# Designing a minibinder for the nickel chaperone HypA

How do you grip a protein surface where oily and charged side chains lie side by side? A binder must cover the nonpolar groups without stranding the charges away from water. That is the problem posed by this largely helical site on HypA, a hydrogenase maturation nickel metallochaperone from Thermoplasmata.

The target sequence: MHYHVPASEEIVVAIYKALKKHGTIDSQTKMRDMVMEELHMLDRKYRVSPQRVRKLAVKAGFIRMEIKSREGEGEISRCPVCNSKLKKIKNFSLWGKQVIIGYRCPVCNYKSGVKKQIPTRYIFHLNEGSDGSNDPMEIIIK

The starting binder, 63 residues long: EEEEVKKAKKEFKKLLKKFRKSDGFSIADIKALAAAWDKVMRAKERLEKAKKKKKKKKKKLKK

A model of the two together, with the target as the first chain:
């Protein structure tokens, strides 16, 4: 089978069109399927992975991503959304020493406490407005 | 109608090449690509309607 690879620009436009058409899309697989529906209007041999769609969506300024997760075992070192190194969130203890209270991703605004979070679902919201005060990523422990 | 589809596709591909050369995406660029994308879809719809009309007329002439 011979498949074609869409340009990143085409995928980003397809994400925009899918969100405008369907509103909030509540899974990574559904997001890929809606994006594929749009891309197939251009070329029915276009194929895209859910991971590529998610990574491009993280970089787009018109998307707010909500992540549902569960607590996992082990240390937190990398963002579960984009695999970037996490930055530590620190605060002062009663003794004046800095302590780690959580982690954030500088690329995609993923944020967590000290425990490892394993994503179980990615929810994609259209965000066309200015939103300088809100965190686009949420972690909900089931 | 076929010429309209070719023009729309050419315009869309021209915009894609332009934005591949830039180092980023703006919402304006995405909206421009979406508008060009929609022009291709509308042109294809008009072509499809014209083909159906032509086939219908051809059947009548054969009678």
């Amino acid at each position: 089978m011979h498949y074609h690879v869409p340009a990143s620009e085409e995928i980003v436009v397809a994400i925009y069109k899918a969100l405008k058409k369907h509103g909030t899309i509540d899974s990574q697989t559904k997001m890929r399927d809606m994006v594929m529906e749009e891309l197939h209007m251009l070329d029915r041999k276009y194929r895209v992975s859910p991971q590529r769609v998610r990574k491009l969506a993280v970089k787009a300024g018109f998307i707010r991503m909500e992540i549902k997760s569960r607590e996992g075992e082990g240390e937190i070192s990398r963002c579960p959304v984009c695999n970037s190194k996490l930055k530590k969130i620190k605060n002062f203890s009663l003794w004046g020493k800095q302590v780690i209270i959580g982690y954030r991703c500088p690329v995609c605004n993923y944020k967590s406490g000290v425990k490892k979070q394993i994503p179980t679902r990615y929810i994609f919201h259209l965000n066309e407005g200015s939103d300088g005060s809100n965190d686009p990523m949420e972690i909900i422990i089931k | 109608e076929e010429e309209e589809v070719k023009k729309a596709k050419k315009e869309f591909k021209k915009l894609l090449k332009k934005f591949r050369k830039s180092d980023g995406f703006s919402i304006a660029d995405i909206k421009a690509l979406a508008a060009a994308w929609d022009k291709v879809m509308r042109a294809k719809e008009r072509l499809e309607k014209a083909k159906k009309k032509k086939k219908k007329k051809k059947k009548k002439l054969k009678k």

Every structure here is a computer model, and every binding outcome is a prediction from those models rather than a measurement. Each variant is built on, and compared with, the best design so far: the current lead. Mutations are always in the binder, which meets the target through two helices and the loop between them.

## The loop and the charged contacts

How is binding affected by threonine in place of Ser26? It is predicted to stay about the same. Neither side chain at this loop position keeps steady contact with the target, so the extra methyl group seems to have little to act on. The starting design remains the current lead.

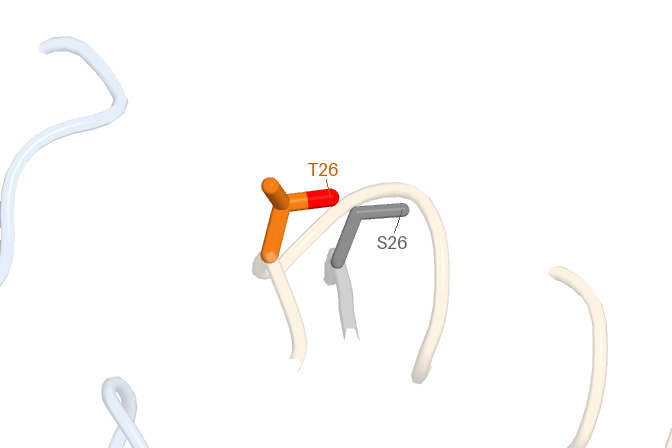
Threonine in place of Ser26, with the old side chain gray and the new one orange; target residues, blue in these close-ups, are too distant to appear here. The close-ups each come from a single predicted structure, whose polar contacts are dashed; only those that persist from model to model count as bonds in the text.

Does glycine in place of Asp38 damage the interface? Yes, predicted binding suffers. Asp38, on the second helix, forms a salt bridge with the target's Lys17, and without it the model cannot place the binder reliably. Glycine removes the charge and also tends to loosen helices, so either effect could be responsible.

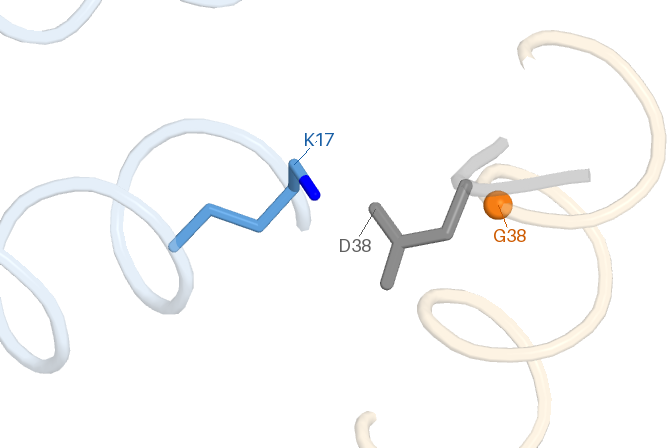
Glycine in place of Asp38, beside the target's Lys17.

Is there a penalty for valine in place of Arg20? Yes, binding is expected to weaken. From the first helix, arginine lies against the target's Glu9 and pairs with its charge. The valine variant has no dependable docking position, perhaps because a short, nonpolar side chain is a poor neighbour for that acid.

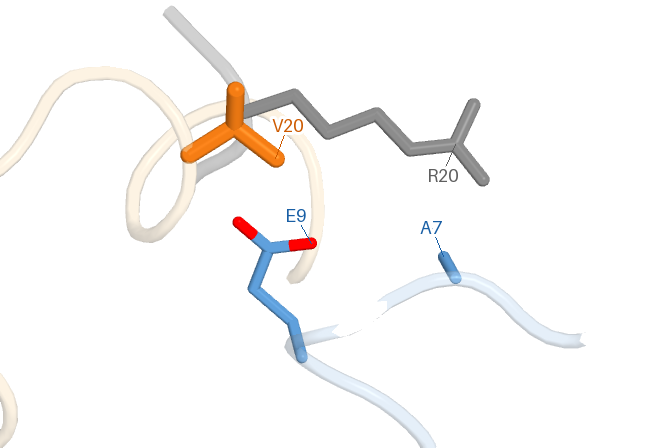
Valine in place of Arg20, near the target's Ala7 and Glu9.

What happens with lysine in place of Arg20, phenylalanine in place of Lys31 and glutamate in place of Met41? Predicted binding hardly moves. The binder's new lysine only grazes the target's Ala7 and Glu9, giving up the salt bridge. Phe31 settles against the target's Tyr16, while the binder's Ile27 and Ile30 lose touch with that ring. Glu41 keeps the old contact with the target's own Met41 and pairs with its Lys17, though near the like charge of its Glu38. Gains and losses may cancel, and the current lead stays.

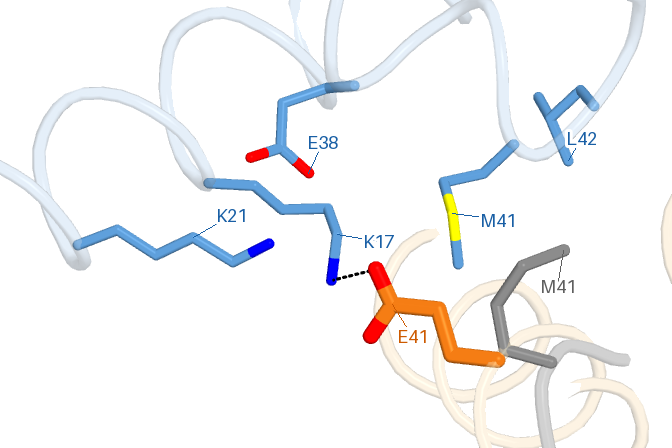
Glutamate in place of Met41, among the target's Lys17, Lys21, Glu38, Met41 and Leu42.

Do phenylalanine in place of Arg20, leucine in place of Lys31 and isoleucine in place of Ala34 hurt the interface? Yes, predicted binding suffers badly, and no convincing complex emerges. The partner for the target's Glu9 is gone, and a branched side chain replaces an alanine that just reached the target's Val13. Lys31 had only marginal contacts. The blame cannot be assigned to any one mutation.

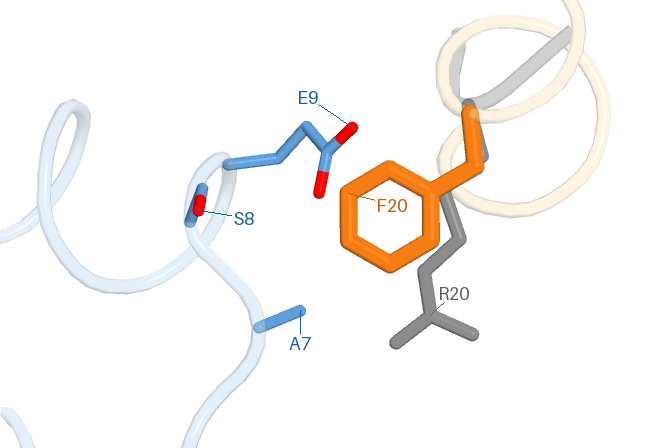
Phenylalanine in place of Arg20, with the variant laid onto the earlier design's pose near the target's Ala7, Ser8 and Glu9.

Any penalty for threonine in place of Ser26, methionine in place of Ile27 and glutamate in place of Met41? None; the model predicts a gain. Thr26 still has no steady partner, and Met27 covers the target's Tyr16 and Phe62 as isoleucine did. Glu41 adds salt bridges to the target's Lys17 and Lys21, and the binder's Trp37 gains a hydrogen bond to the backbone of the target's Glu38. The new charge pairing is a plausible cause, but this variant does not isolate it. All three mutations pass into the current lead.

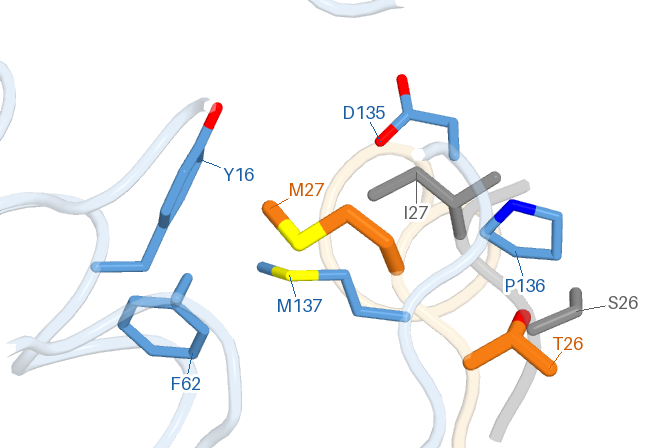
Methionine in place of Ile27 and threonine in place of Ser26, with the old binder laid onto the new pose beside the target's Tyr16, Phe62, Pro136 and Met137.

## The face of the second helix

How does binding respond to lysine in place of Trp37? It is predicted to fall sharply. The tryptophan ring nestles among the target's Val13, Ala14, Lys17, Glu38, Leu39 and Leu42. With lysine, the model finds no trustworthy arrangement. A thin, charged chain presumably cannot fill this broad, largely nonpolar hollow.

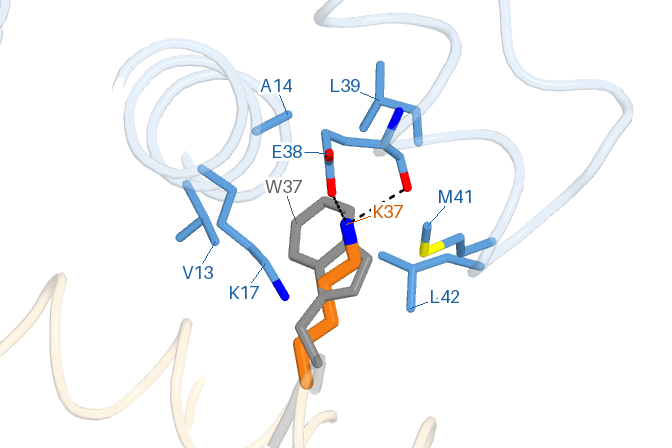
Lysine in place of Trp37, among the target's Val13, Ala14, Lys17, Glu38, Leu39 and Leu42.

Does tryptophan in place of Ala28 do any harm? No, predicted binding holds about level. Alanine had no steady contact, whereas the ring rests on the target's Pro136. Meanwhile the binder's Ile30 loses the target's Phe62. A new contact need not be a net gain, and this mutation is left behind.

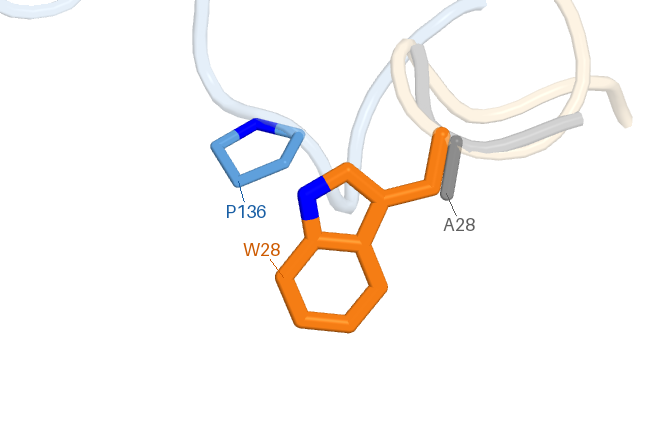
Tryptophan in place of Ala28, next to the target's Pro136.

Is there a cost to tryptophan in place of Leu33? Yes, weaker binding is predicted. Leucine sits against the target's Val13, and tryptophan extends to its Glu9 and Glu10 as well. But the binder's Lys9, Leu16 and Arg20 each lose a packing contact, which suggests that the larger ring crowds the first helix away from the target.

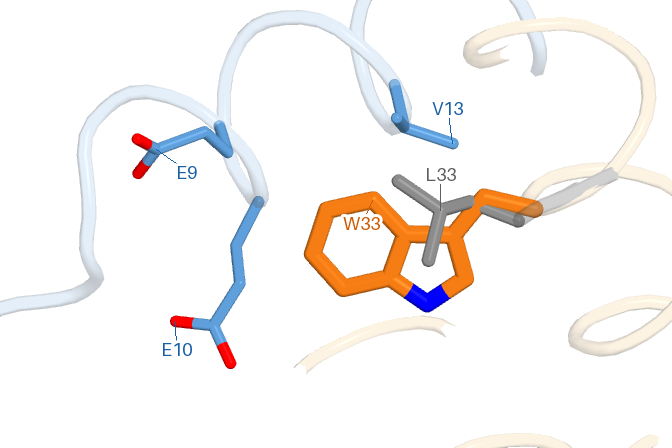
Tryptophan in place of Leu33, against the target's Glu9, Glu10 and Val13.

What is the effect of tyrosine in place of Leu16, lysine in place of Arg20 and methionine in place of Phe25? Predicted binding goes down. Tyrosine keeps the target's Glu10 but loses its Glu9, and lysine again fails to reproduce arginine's salt bridge. Met25 in the loop adds contact with the target's Val12 and Val13, while Trp37 loses its hydrogen bond. The individual effects cannot be separated.

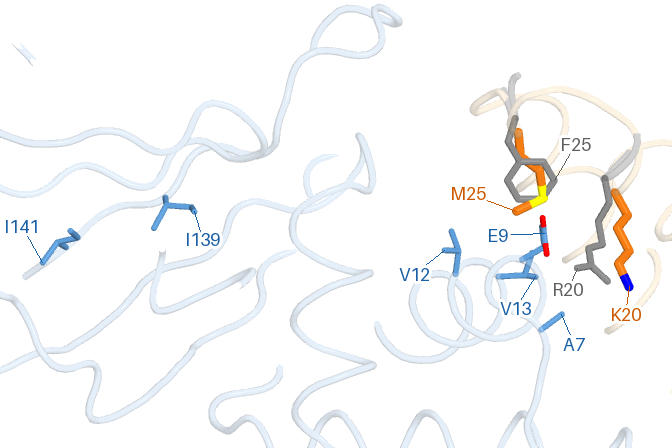
Methionine in place of Phe25 and lysine in place of Arg20, near the target's Ala7, Glu9, Val12, Val13 and Ile141.

Does tryptophan in place of Ala34 damage the interface? Yes, severely, according to the prediction. In the current lead, alanine lies close against the target's Tyr16 and Lys17, and the tryptophan variant cannot be docked with confidence. There is probably no room here for a large, rigid ring.

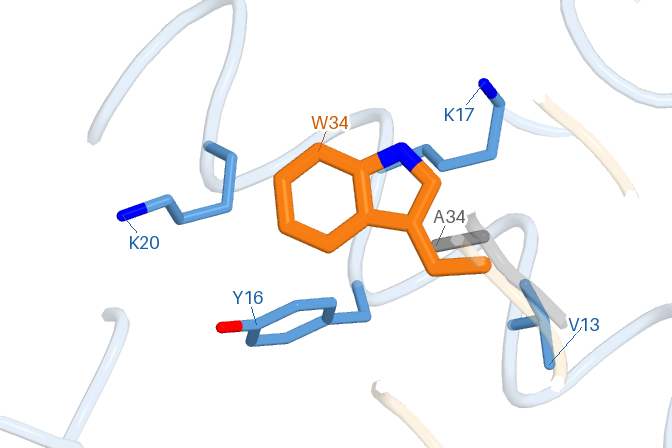
Tryptophan in place of Ala34, facing the target's Val13, Tyr16, Lys17 and Lys20.

Any penalty for glutamate in place of Ala34? None; a large gain is predicted. Glutamate keeps alanine's contacts, adds the target's Val13 and forms a salt bridge with the target's Lys20. Its slim, flexible stem apparently fits where a ring does not, delivering an acid to a positive patch. The gain comes even though the binder's Arg20 loses its salt bridge to the target's Glu9, so that pairing is not indispensable. This variant becomes the current lead.

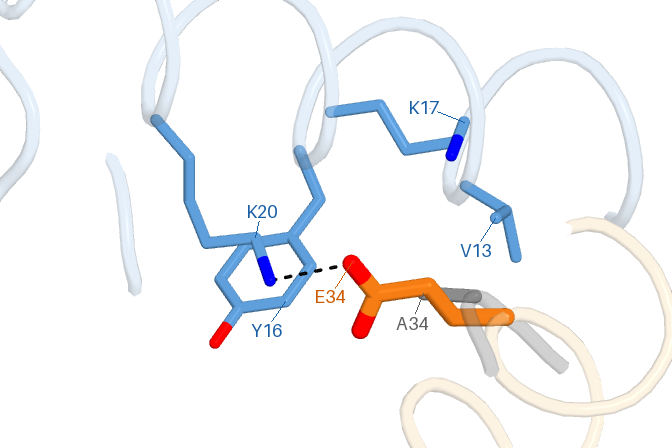
Glutamate in place of Ala34, facing the target's Val13, Tyr16, Lys17 and Lys20.

## The first helix, the loop and the nonpolar contacts

How is binding affected by aspartate in place of Gly24? The prediction is essentially unchanged. Neither residue at this loop position holds on to the target, so the new charge probably just faces water. Glycine stays.

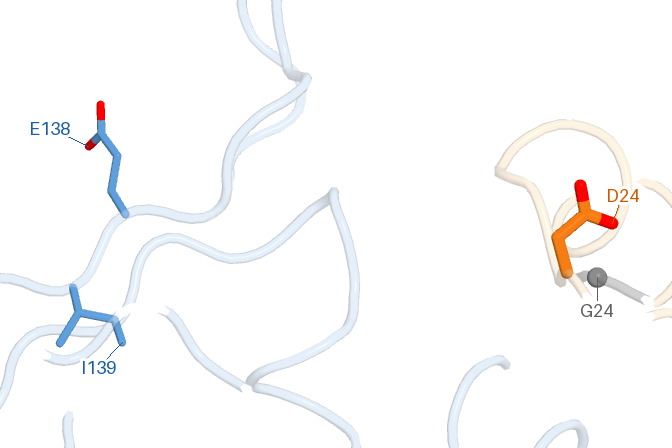
Aspartate in place of Gly24, near the target's Glu138 and Ile139.

Does phenylalanine in place of Lys13 weaken the interface? No, it is predicted to help. The lysine, on the first helix, had no steady partner, and the ring only brushes the target's Glu10, Leu42 and Tyr46. Such light contact hardly explains the gain. The effect may be indirect, since the binder's Lys9 now lies against the target's Leu42 and hydrogen-bonds to its backbone. Phe13 joins the current lead.

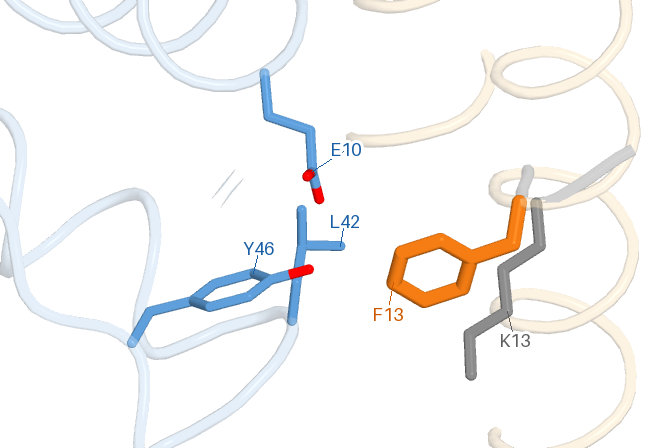
Phenylalanine in place of Lys13, near the target's Glu10, Leu42 and Tyr46.

Is there a price for leucine in place of Phe25, phenylalanine in place of Ile30 and arginine in place of Lys31? Yes, a steep one is predicted. Leu25 loses the target's Val13 and Ile141, including a backbone hydrogen bond to the latter. Phe30 trades the target's Ile140 for its Phe62, and position 31 still only skims its Tyr16. The binder's Arg20 also parts from the target's Glu9. A looser hold on the target's tail may contribute, though no mutation can be singled out.

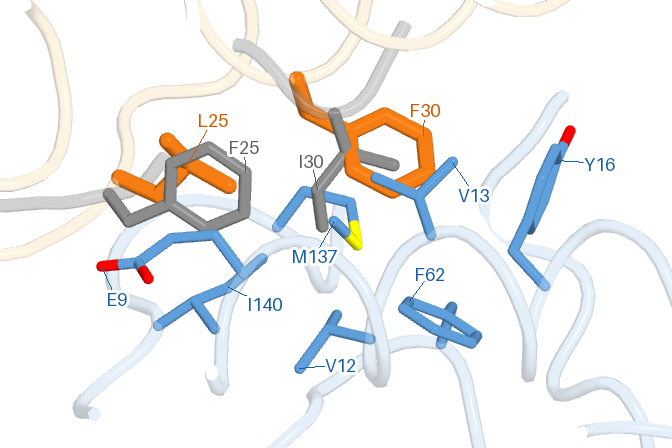
Phenylalanine in place of Ile30 and leucine in place of Phe25, among the target's Glu9, Val12, Val13, Tyr16, Phe62 and Ile140.

What does lysine in place of Ser22 do to binding? Very little, in the model. This loop position makes no lasting contact with the target before or after, and the current lead keeps its serine.

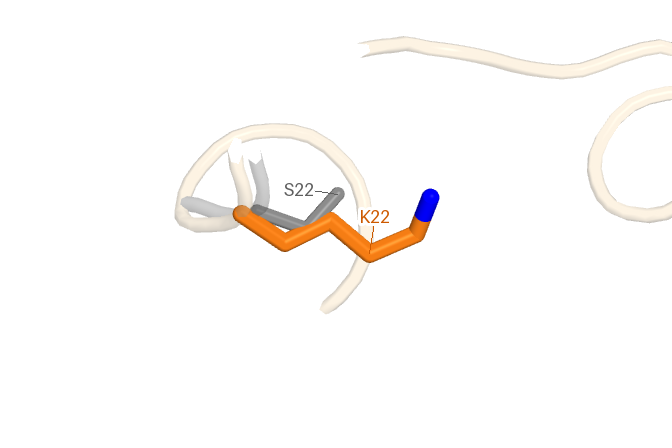
Lysine in place of Ser22, with no target residue close enough to draw.

Does methionine in place of Ile30 disrupt the interface? No, binding is expected to hold. Methionine preserves isoleucine's contacts with the target's Val12, Val13, Tyr16 and Ile140 and adds its Phe62, while neighbouring contacts shuffle. This patch seems to accept either nonpolar chain, and isoleucine is retained.

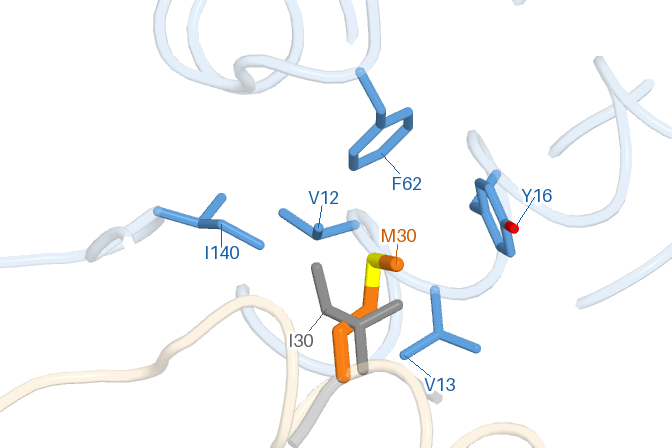
Methionine in place of Ile30, among the target's Val12, Val13, Tyr16, Phe62 and Ile140.

Any penalty for valine in place of Leu33, glutamine in place of Trp37 and aspartate in place of Glu41? Yes, a heavy one is predicted, and the binder finds no reliable seat. All three side chains shrink, where the originals reached the target's Val13, the hollow beside it and Lys17, respectively. Losing tryptophan is the likeliest culprit given the earlier lysine variant, but the others may contribute.

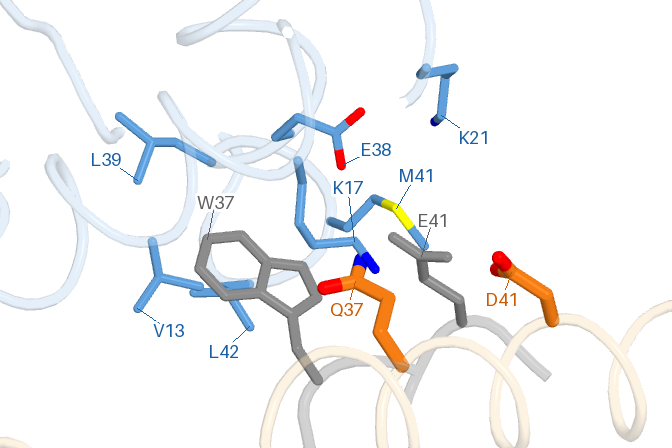
Glutamine in place of Trp37 and aspartate in place of Glu41, near the target's Val13, Lys17, Glu38, Leu39, Met41 and Leu42.

How does binding change with valine in place of Leu16? It is predicted to drop. Both side chains touch the target's Glu10, but the binder's Arg20 loses the target's Ala7, and Phe25 loses the target's Val13 and a backbone hydrogen bond to its Ile140. Leucine's size and shape may help position these neighbours, so it stays.

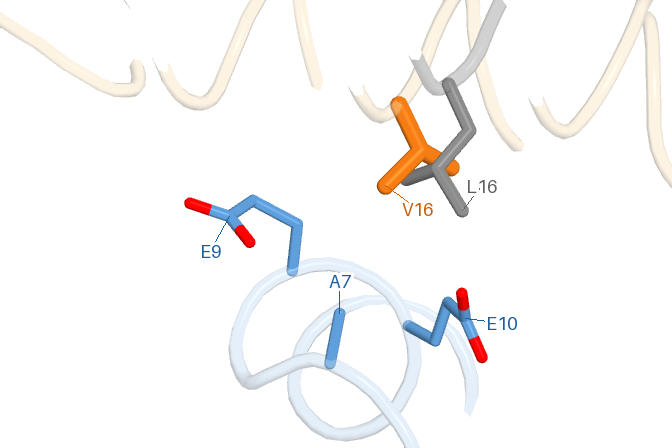
Valine in place of Leu16, near the target's Ala7, Glu9 and Glu10.

## The interface as a whole

The best design overall is the variant that introduced Phe13, which also carries Thr26, Met27, Glu34 and Glu41. Its modelled interface is confident, and its predicted binding is far better than the starting design's.

The final sequence: EEEEVKKAKKEFFKLLKKFRKSDGFTMADIKALEAAWDKVERAKERLEKAKKKKKKKKKKLKK

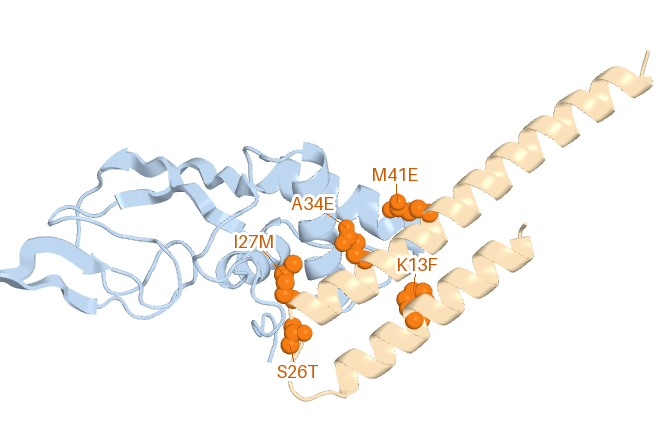
The whole final complex, with the target pale blue, the binder pale orange and side chains that differ from the start as orange spheres.

So what does this target want? The predictions favor a broad aromatic anchor, the binder's Trp37, in the hollow lined by the target's Val13, Ala14, Leu39 and Leu42. They also favor acids along the second helix facing the target's lysines. The binder's Glu34, which reaches the target's Lys20, is the clearest single gain. Its Asp38 and Glu41 both pair with the target's Lys17, although Glu41 is never tested alone.

Around these, the models prefer moderately sized nonpolar side chains on the binder: leucine at 16 and 33, and isoleucine or methionine at 30, with Met27 covering the target's Tyr16 and Phe62. Phenylalanine is favored at binder position 13, and long, positive arginine at 20. The binder's Phe25 is worth keeping where the loop makes backbone hydrogen bonds with the target's tail, while the mutations tried at binder positions 22, 24, 26 and 28 make little difference by themselves.

In the binder, the predictions argue against replacing Trp37 with a polar chain, forcing tryptophan into 33 or 34, shortening 16 or 20 to valine, or stripping Asp38 down to glycine.